Researcher: The target is a MoaD/ThiS family protein from Kocuria, with this sequence: MTVHYFAAAKAARGVETEELDISDLGNGSPTTLADVLAHLGSAHTEGRASGKTLTEVFARCTFLVDGTSSRREDAVPSTGRLDIMPPFAGG

The starting design is a 68-residue minibinder: SSARYRRVLNLLLANLRDNVEDVEAIADYFRYDGERLRALRDIRAHAIRKGFSKKTIDFLDRKIAEAQ

Predicted complex (target, then binder):
């Protein structure tokens, strides 16, 4: 799965894009968006000077799986694209 | 696909403020789909309809010119 980070998520992660193997994250069940986010948040907590952890940024993001807004309980494809989109300064 | 493009663009525009950083971030989102120029033009049309500042319109015009 290809993961794209935008805005504050890019700043917190330190890269724009990464390839992620999600095959084992569901532990025999279909991998969900929640499984992916938990993995990314636990893997990228140390050493960041961005002011917020990746997990903290995720709390306010919209998540697009292949261009469709997805909920944390939704299954995600192993070959798809995940876009991690913090709120723009809305309003 | 065209349907995906419009769905995502409309989602991102719904809460867009008059802010060049956010405008650039929306256009940059479409870079990976090869739709950045199309997005810049559509964002500019939206910005005009919403009465965004000259600063933001000039920014969009510059980015459109650079992408052509």
């Amino acid at each position: 799965m290809t993961v794209h980070y935008f805005a504050a998520a890019k700043a917190a992660r330190g890269v724009e894009t990464e390839e992620l193997d999600i095959s084992d994250l569901g532990n025999g069940s279909p991998t969900t968006l929640a499984d992916v986010l938990a993995h990314l948040g636990s893997a990228h907590t140390e050493g960041r000077a961005s002011g917020k952890t990746l997990t903290e940024v995720f709390a306010r993001c919209t998540f697009l799986v292949d261009g469709t807004s997805s909920r944390r309980e939704d299954a995600v494809p192993s070959t798809g694209r995940l876009d991690i989109m913090p709120p723009f300064a809305g309003g | 696909s065209s349907a995906r493009y419009r769905r995502v663009l409309n989602l991102l525009l719904a809460n867009l403020r008059d802010n060049v950083e956010d405008v650039e971030a929306i256009a940059d989102y479409f870079r990976y789909d090869g739709e950045r120029l199309r997005a810049l033009r559509d964002i500019r049309a939206h910005a005009i309809r919403k009465g965004f500042s000259k600063k933001t319109i000039d920014f969009l015009d510059r980015k459109i010119a650079e992408a052509q």

What is the site like?

Modeller: It spans a face of the target's strands, nearby loops, a helix edge and the C-terminal tail. Every structure and binding effect here is computed, not measured.

Researcher: The start has no reliable pose, so binder loop residue R17 has no assignable contacts. What does R17->K do?

Modeller: It ranks about the same and is not kept. Exchanging one positive side chain for another leaves the pose uncertain.

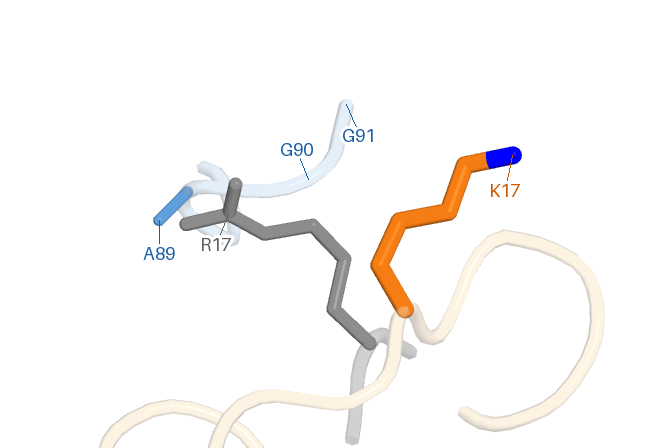
R17->K near target A89, G90 and G91, with the old side chain gray, the new one orange and target residues blue. Throughout, dashed lines are the polar contacts of just the one model drawn; the description keeps to bonds found in a majority of the models.

Researcher: And L12->F, in the binder's first helix, also without defined contacts?

Modeller: The modelled interface improves, making this the running best. F12 rests against target L64, M85 and F88. The larger ring probably fills this hydrophobic patch well enough to settle the pose.

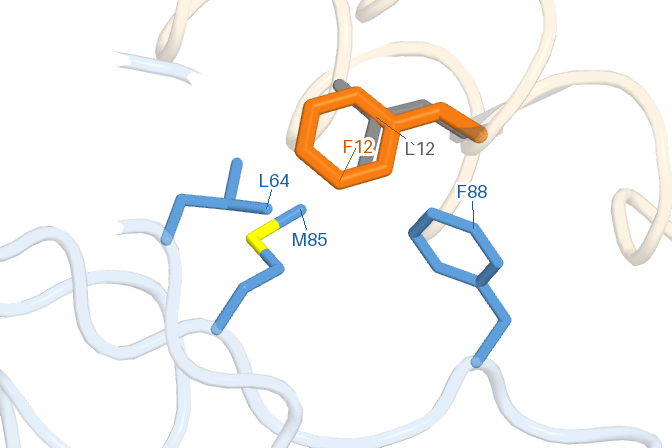
L12->F with target L64, M85 and F88.

Researcher: What if F12->K replaces the ring on that patch?

Modeller: The variant ranks far lower and has no dependable pose. Burying a charge among nonpolar side chains is probably too costly. F12 stays.

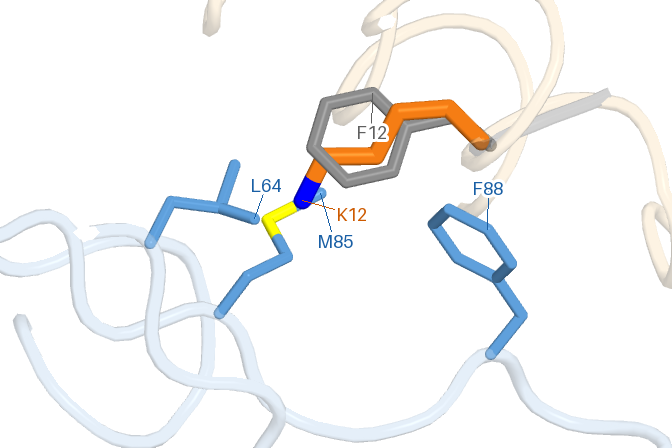
F12->K, overlaid on the earlier pose, with target L64, M85 and F88.

Researcher: D33, in the binder's second helix, forms a salt bridge with target R81. What about D33->P?

Modeller: It is predicted to impair binding severely, and the binder can no longer be placed reliably. Proline removes the charge and may also distort the helix.

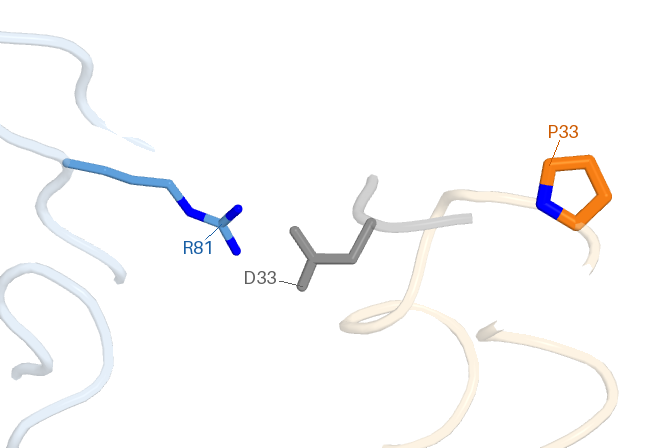
D33->P, overlaid on the earlier pose, with target R81.

Researcher: In the running best, binder R17 lies against target G90. How does R17->S fare?

Modeller: It ranks far higher and is carried forward with F12. S17 hydrogen-bonds to the backbone of target G90, and binder Y32 gains a hydrogen bond to target T17. A small polar residue may fit beside the tail more easily than a long, charged one.

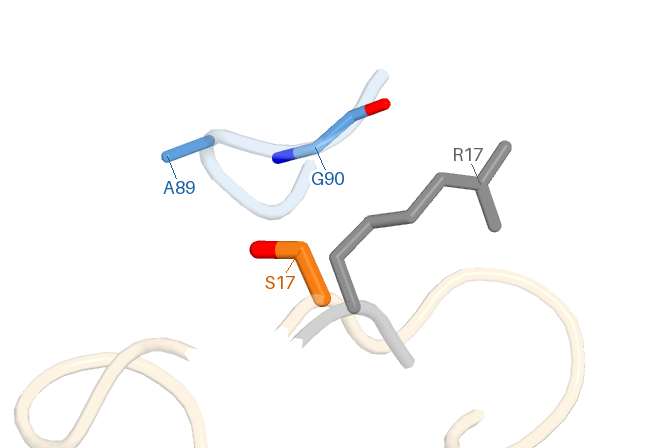
R17->S with target A89 and G90.

Researcher: D22, in the binder's second helix, touches target F88 and hydrogen-bonds to the backbone of target A89. What comes of D22->E?

Modeller: The modelled interaction gets stronger, so E22 joins the running best. Its own contacts are unchanged, but binder N15 now nestles against target G90 and G91, with a backbone-to-backbone hydrogen bond to G90, while binder S17 loses its bond there. The tail seems to sit differently, though that need not be the cause of the gain.

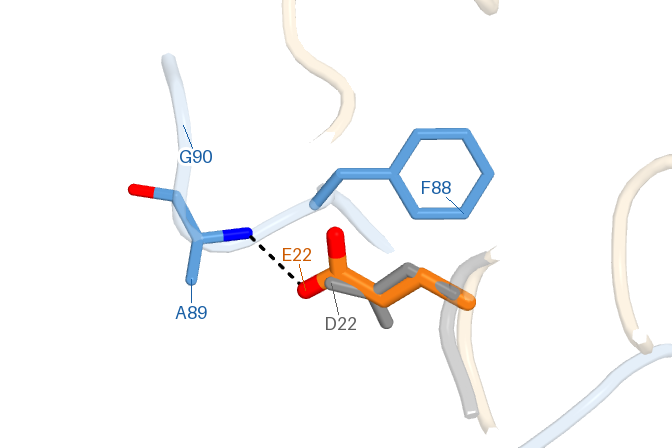
D22->E with target F88, A89 and G90.

Researcher: What about D33->S, at the salt bridge to target R81?

Modeller: It underperforms in silico. S33 makes no lasting contact, although binder Y32 gains a hydrogen bond to target H4 and contact with target R81. Those apparently cannot make up for the charge pair.

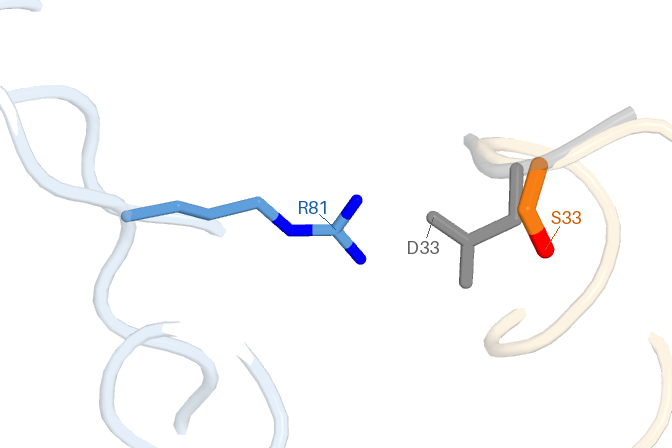
D33->S with target R81.

Researcher: Y32, in the binder's second helix, lies on target H4 and F6 and hydrogen-bonds to target E16 and T17. How does Y32->R compare?

Modeller: It ranks lower. R32 touches target H4, F6 and E16 and hydrogen-bonds to H4 and the backbones of target Y5 and E16. However, it sits near the positive target K10, where repulsion may offset those bonds. Binder N15, A25 and D28 also lose their packing against target G90, M85 and F6, respectively.

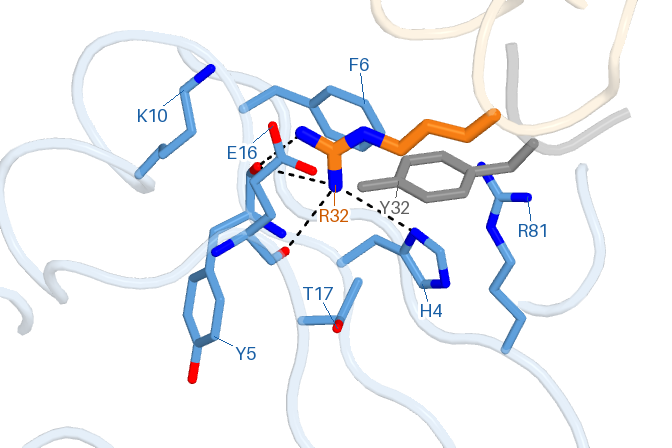
Y32->R with target H4, Y5, F6, K10, E16 and T17.

Researcher: L11, in the binder's first helix, only grazes target T62 and L64. What does L11->F do?

Modeller: The modelled interface deteriorates sharply. F11 presses on target T62, but binder N15, S17 and A25 lose their packing against target G90, A89 and M85. Extra bulk at this edge may lever the binder out of position.

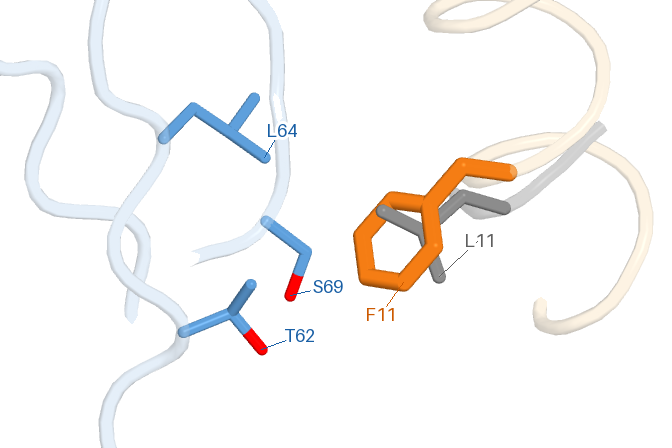
L11->F with target T62, L64 and S69.

Researcher: D28, in the binder's second helix, touches target F6 and forms a salt bridge with target K10, close to the similarly negative target E16. And D28->Y?

Modeller: It ranks far lower, with no trustworthy pose. Losing the salt bridge and adding a large ring probably outweigh any relief from repulsion.

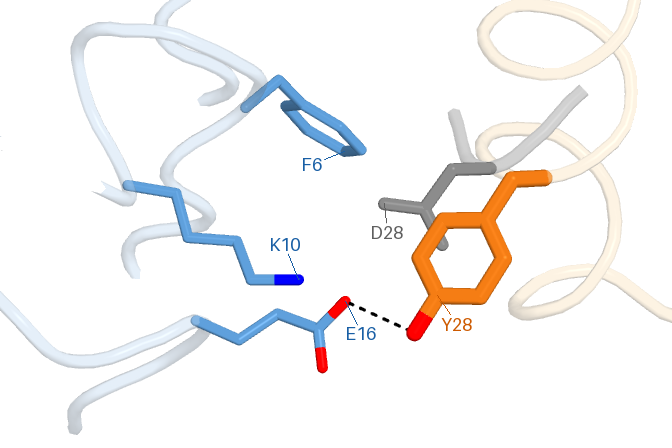
D28->Y with target F6, K10 and E16.

Researcher: On the same helix, binder A25 sits against target M85. What happens with A25->I?

Modeller: The modelled interaction gets much weaker. I25 reaches target A7, M85 and F88, yet binder N15 loses its hold on target G90 and G91, and binder R4 approaches the positive target R81. The branched side chain may act as a wedge where alanine fits snugly.

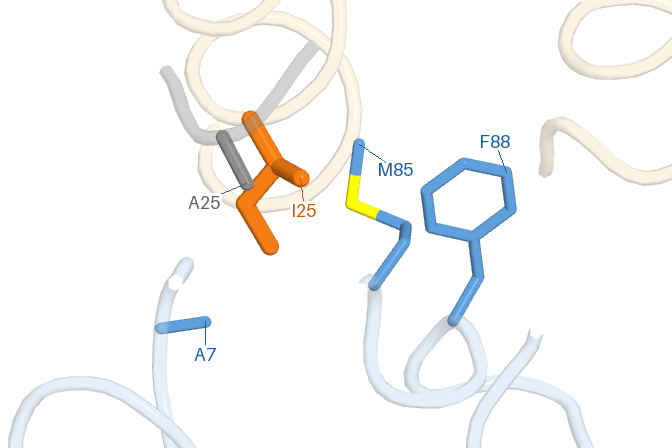
A25->I with target A7, M85 and F88.

Researcher: Back to binder Y32, which meets target H4, F6, E16 and T17. What about Y32->H?

Modeller: It underperforms in silico by a wide margin. H32 still lies on target H4 and F6 and hydrogen-bonds to H4, but the bonds to E16 and T17 disappear, probably because histidine lacks the reach of tyrosine's hydroxyl. Binder S17 and A25 also slip off target A89 and M85.

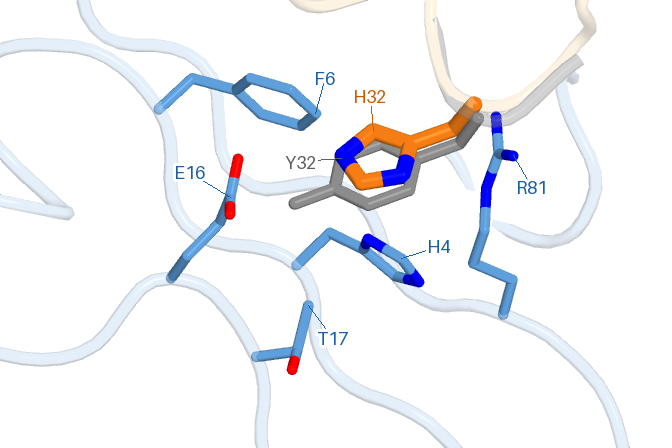
Y32->H with target H4, F6, E16 and T17.

Researcher: I26, in the binder's second helix, leans on target F88. How does I26->Y fare?

Modeller: This edit is predicted to impair binding greatly, and no clear pose emerges. The space beside target F88 may be too tight or too nonpolar for tyrosine.

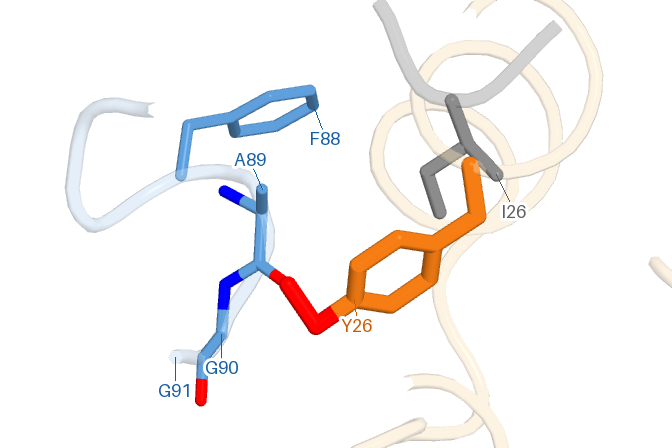
I26->Y with target F88, A89, G90 and G91.

Researcher: N15, in the binder's first helix, touches target G90 and G91 and bonds backbone to backbone with G90. What does N15->W do?

Modeller: The variant ranks far lower, and its placement becomes uncertain. Tryptophan's bulk could stop the backbones from approaching each other.

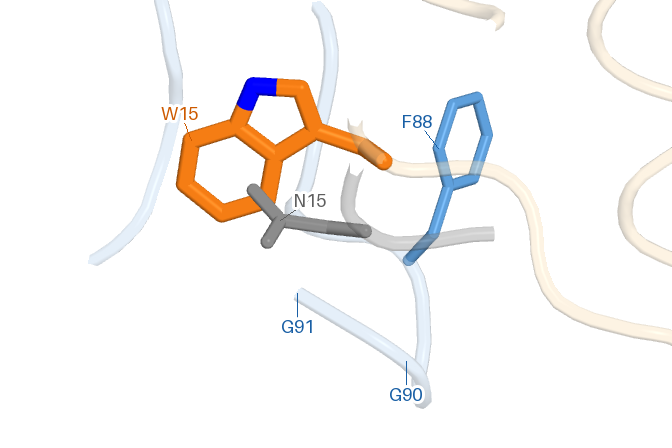
N15->W with target F88, G90 and G91.

Researcher: Binder F12 covers target L64, M85 and F88. What about F12->W?

Modeller: Predicted binding is essentially unchanged, so F12 stays. W12 keeps those contacts and adds target T62, suggesting that the patch accepts either aromatic ring without rewarding the extra size.

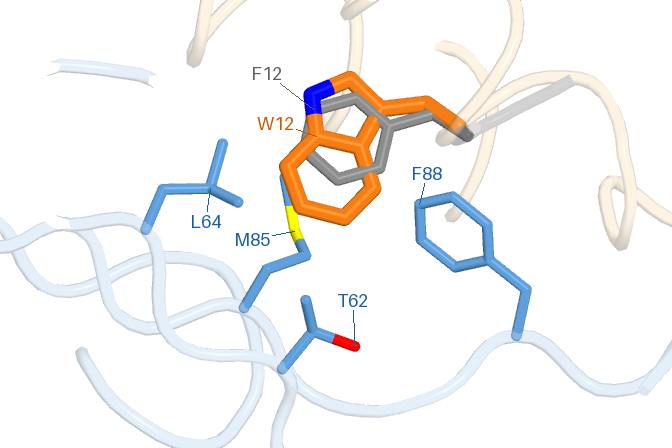
F12->W with target T62, L64, M85 and F88.

Researcher: And D33->F, replacing the acid paired with target R81?

Modeller: The modelled interface deteriorates greatly. F33 lies against target R81 but cannot form the salt bridge. Binder Y32 also gains contact with R81, while binder Y29 loses its hydrogen bond to target D83. Packing seems a poor substitute for these polar interactions.

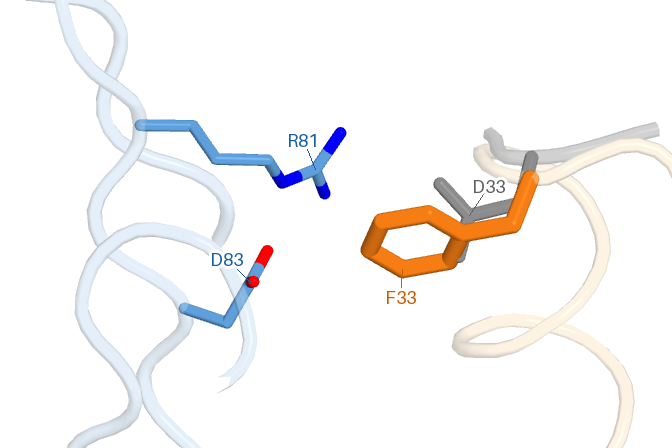
D33->F with target R81 and D83.

Researcher: Binder E22 touches target F88 and bonds to the backbone of target A89. How does E22->L compare?

Modeller: It ranks about level, and E22 is retained. L22 contacts target P86 and F88, while the A89 bond and binder N15's contacts with G90 and G91 go. Meanwhile binder A25 reaches target P86, and target R81 gains contact with binder Y32 and a backbone-mediated hydrogen bond with binder Y29. The gains and losses may cancel.

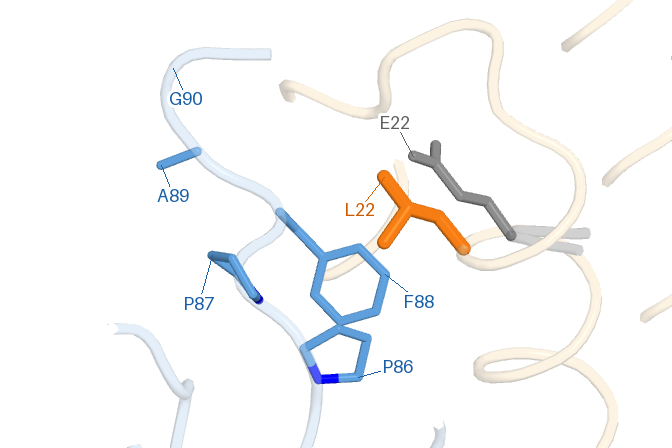
E22->L with target P86, P87, F88, A89 and G90.

Researcher: What of N15->D, where asparagine meets target G90 and G91?

Modeller: The modelled interaction becomes far weaker. D15 loses those contacts and merely brushes target F88. Binder S17's packing and E22's hydrogen bond to target A89 vanish, binder A25 shifts from target M85 to F88, and binder R4 nears target R81. Since the size hardly changes, charge is the likely cause, perhaps through repulsion from the target's terminal carboxylate.

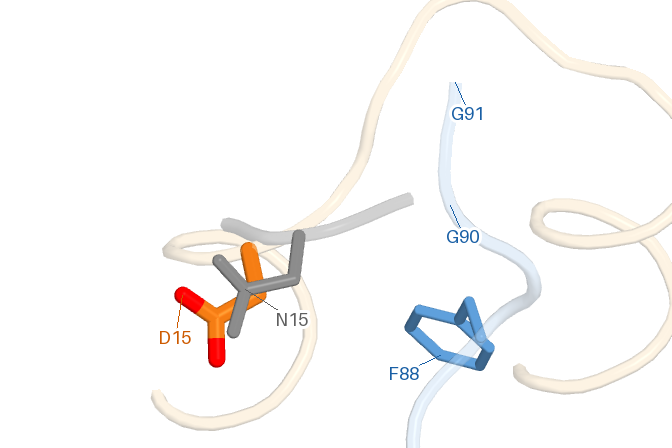
N15->D with target F88, G90 and G91.

Researcher: Which design is best overall?

Modeller: The one carrying L12->F/R17->S/D22->E, which ranks far higher than the start and has a confidently predicted interface: SSARYRRVLNLFLANLSDNVEEVEAIADYFRYDGERLRALRDIRAHAIRKGFSKKTIDFLDRKIAEAQ

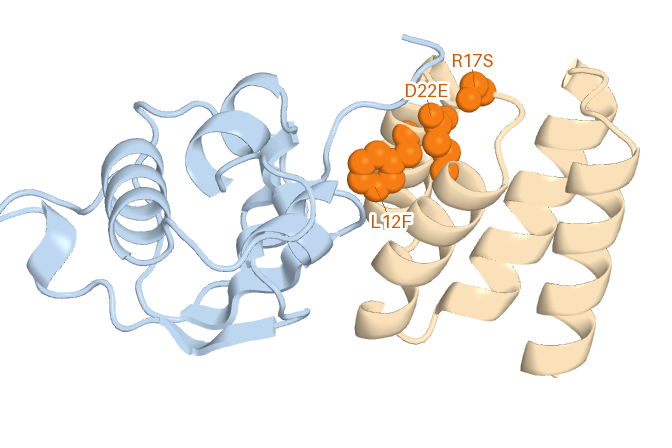
The final complex, with the target pale blue, the binder pale orange and the side chains of L12->F/R17->S/D22->E as orange spheres.

Researcher: What does this target want from a binder?

Modeller: The predictions favor a hydrophobic core over target L64, M85 and F88, made of phenylalanine or tryptophan at binder position 12, a small A25 and an aliphatic I26. Binder Y29, never varied, joins that core, touches target F6 and hydrogen-bonds to target D83.

Around it, they favor acids at binder positions 28 and 33, facing target K10 and R81, and tyrosine at 32 for both its ring and its hydroxyl. Binder R31 pairs with target E16, and binder R4 bonds to the backbone of target D66, though neither is tested by an edit. Along the target's tail, the preference is for a neutral N15 on the binder, serine at 17, and glutamate or leucine at 22.

They disfavor extra bulk at binder positions 11, 15, 25, 26 and 28, positive charge at 12 or 32, histidine at 32, negative charge at 15, and losing the acid at 33. A new local contact is best judged alongside what it displaces elsewhere.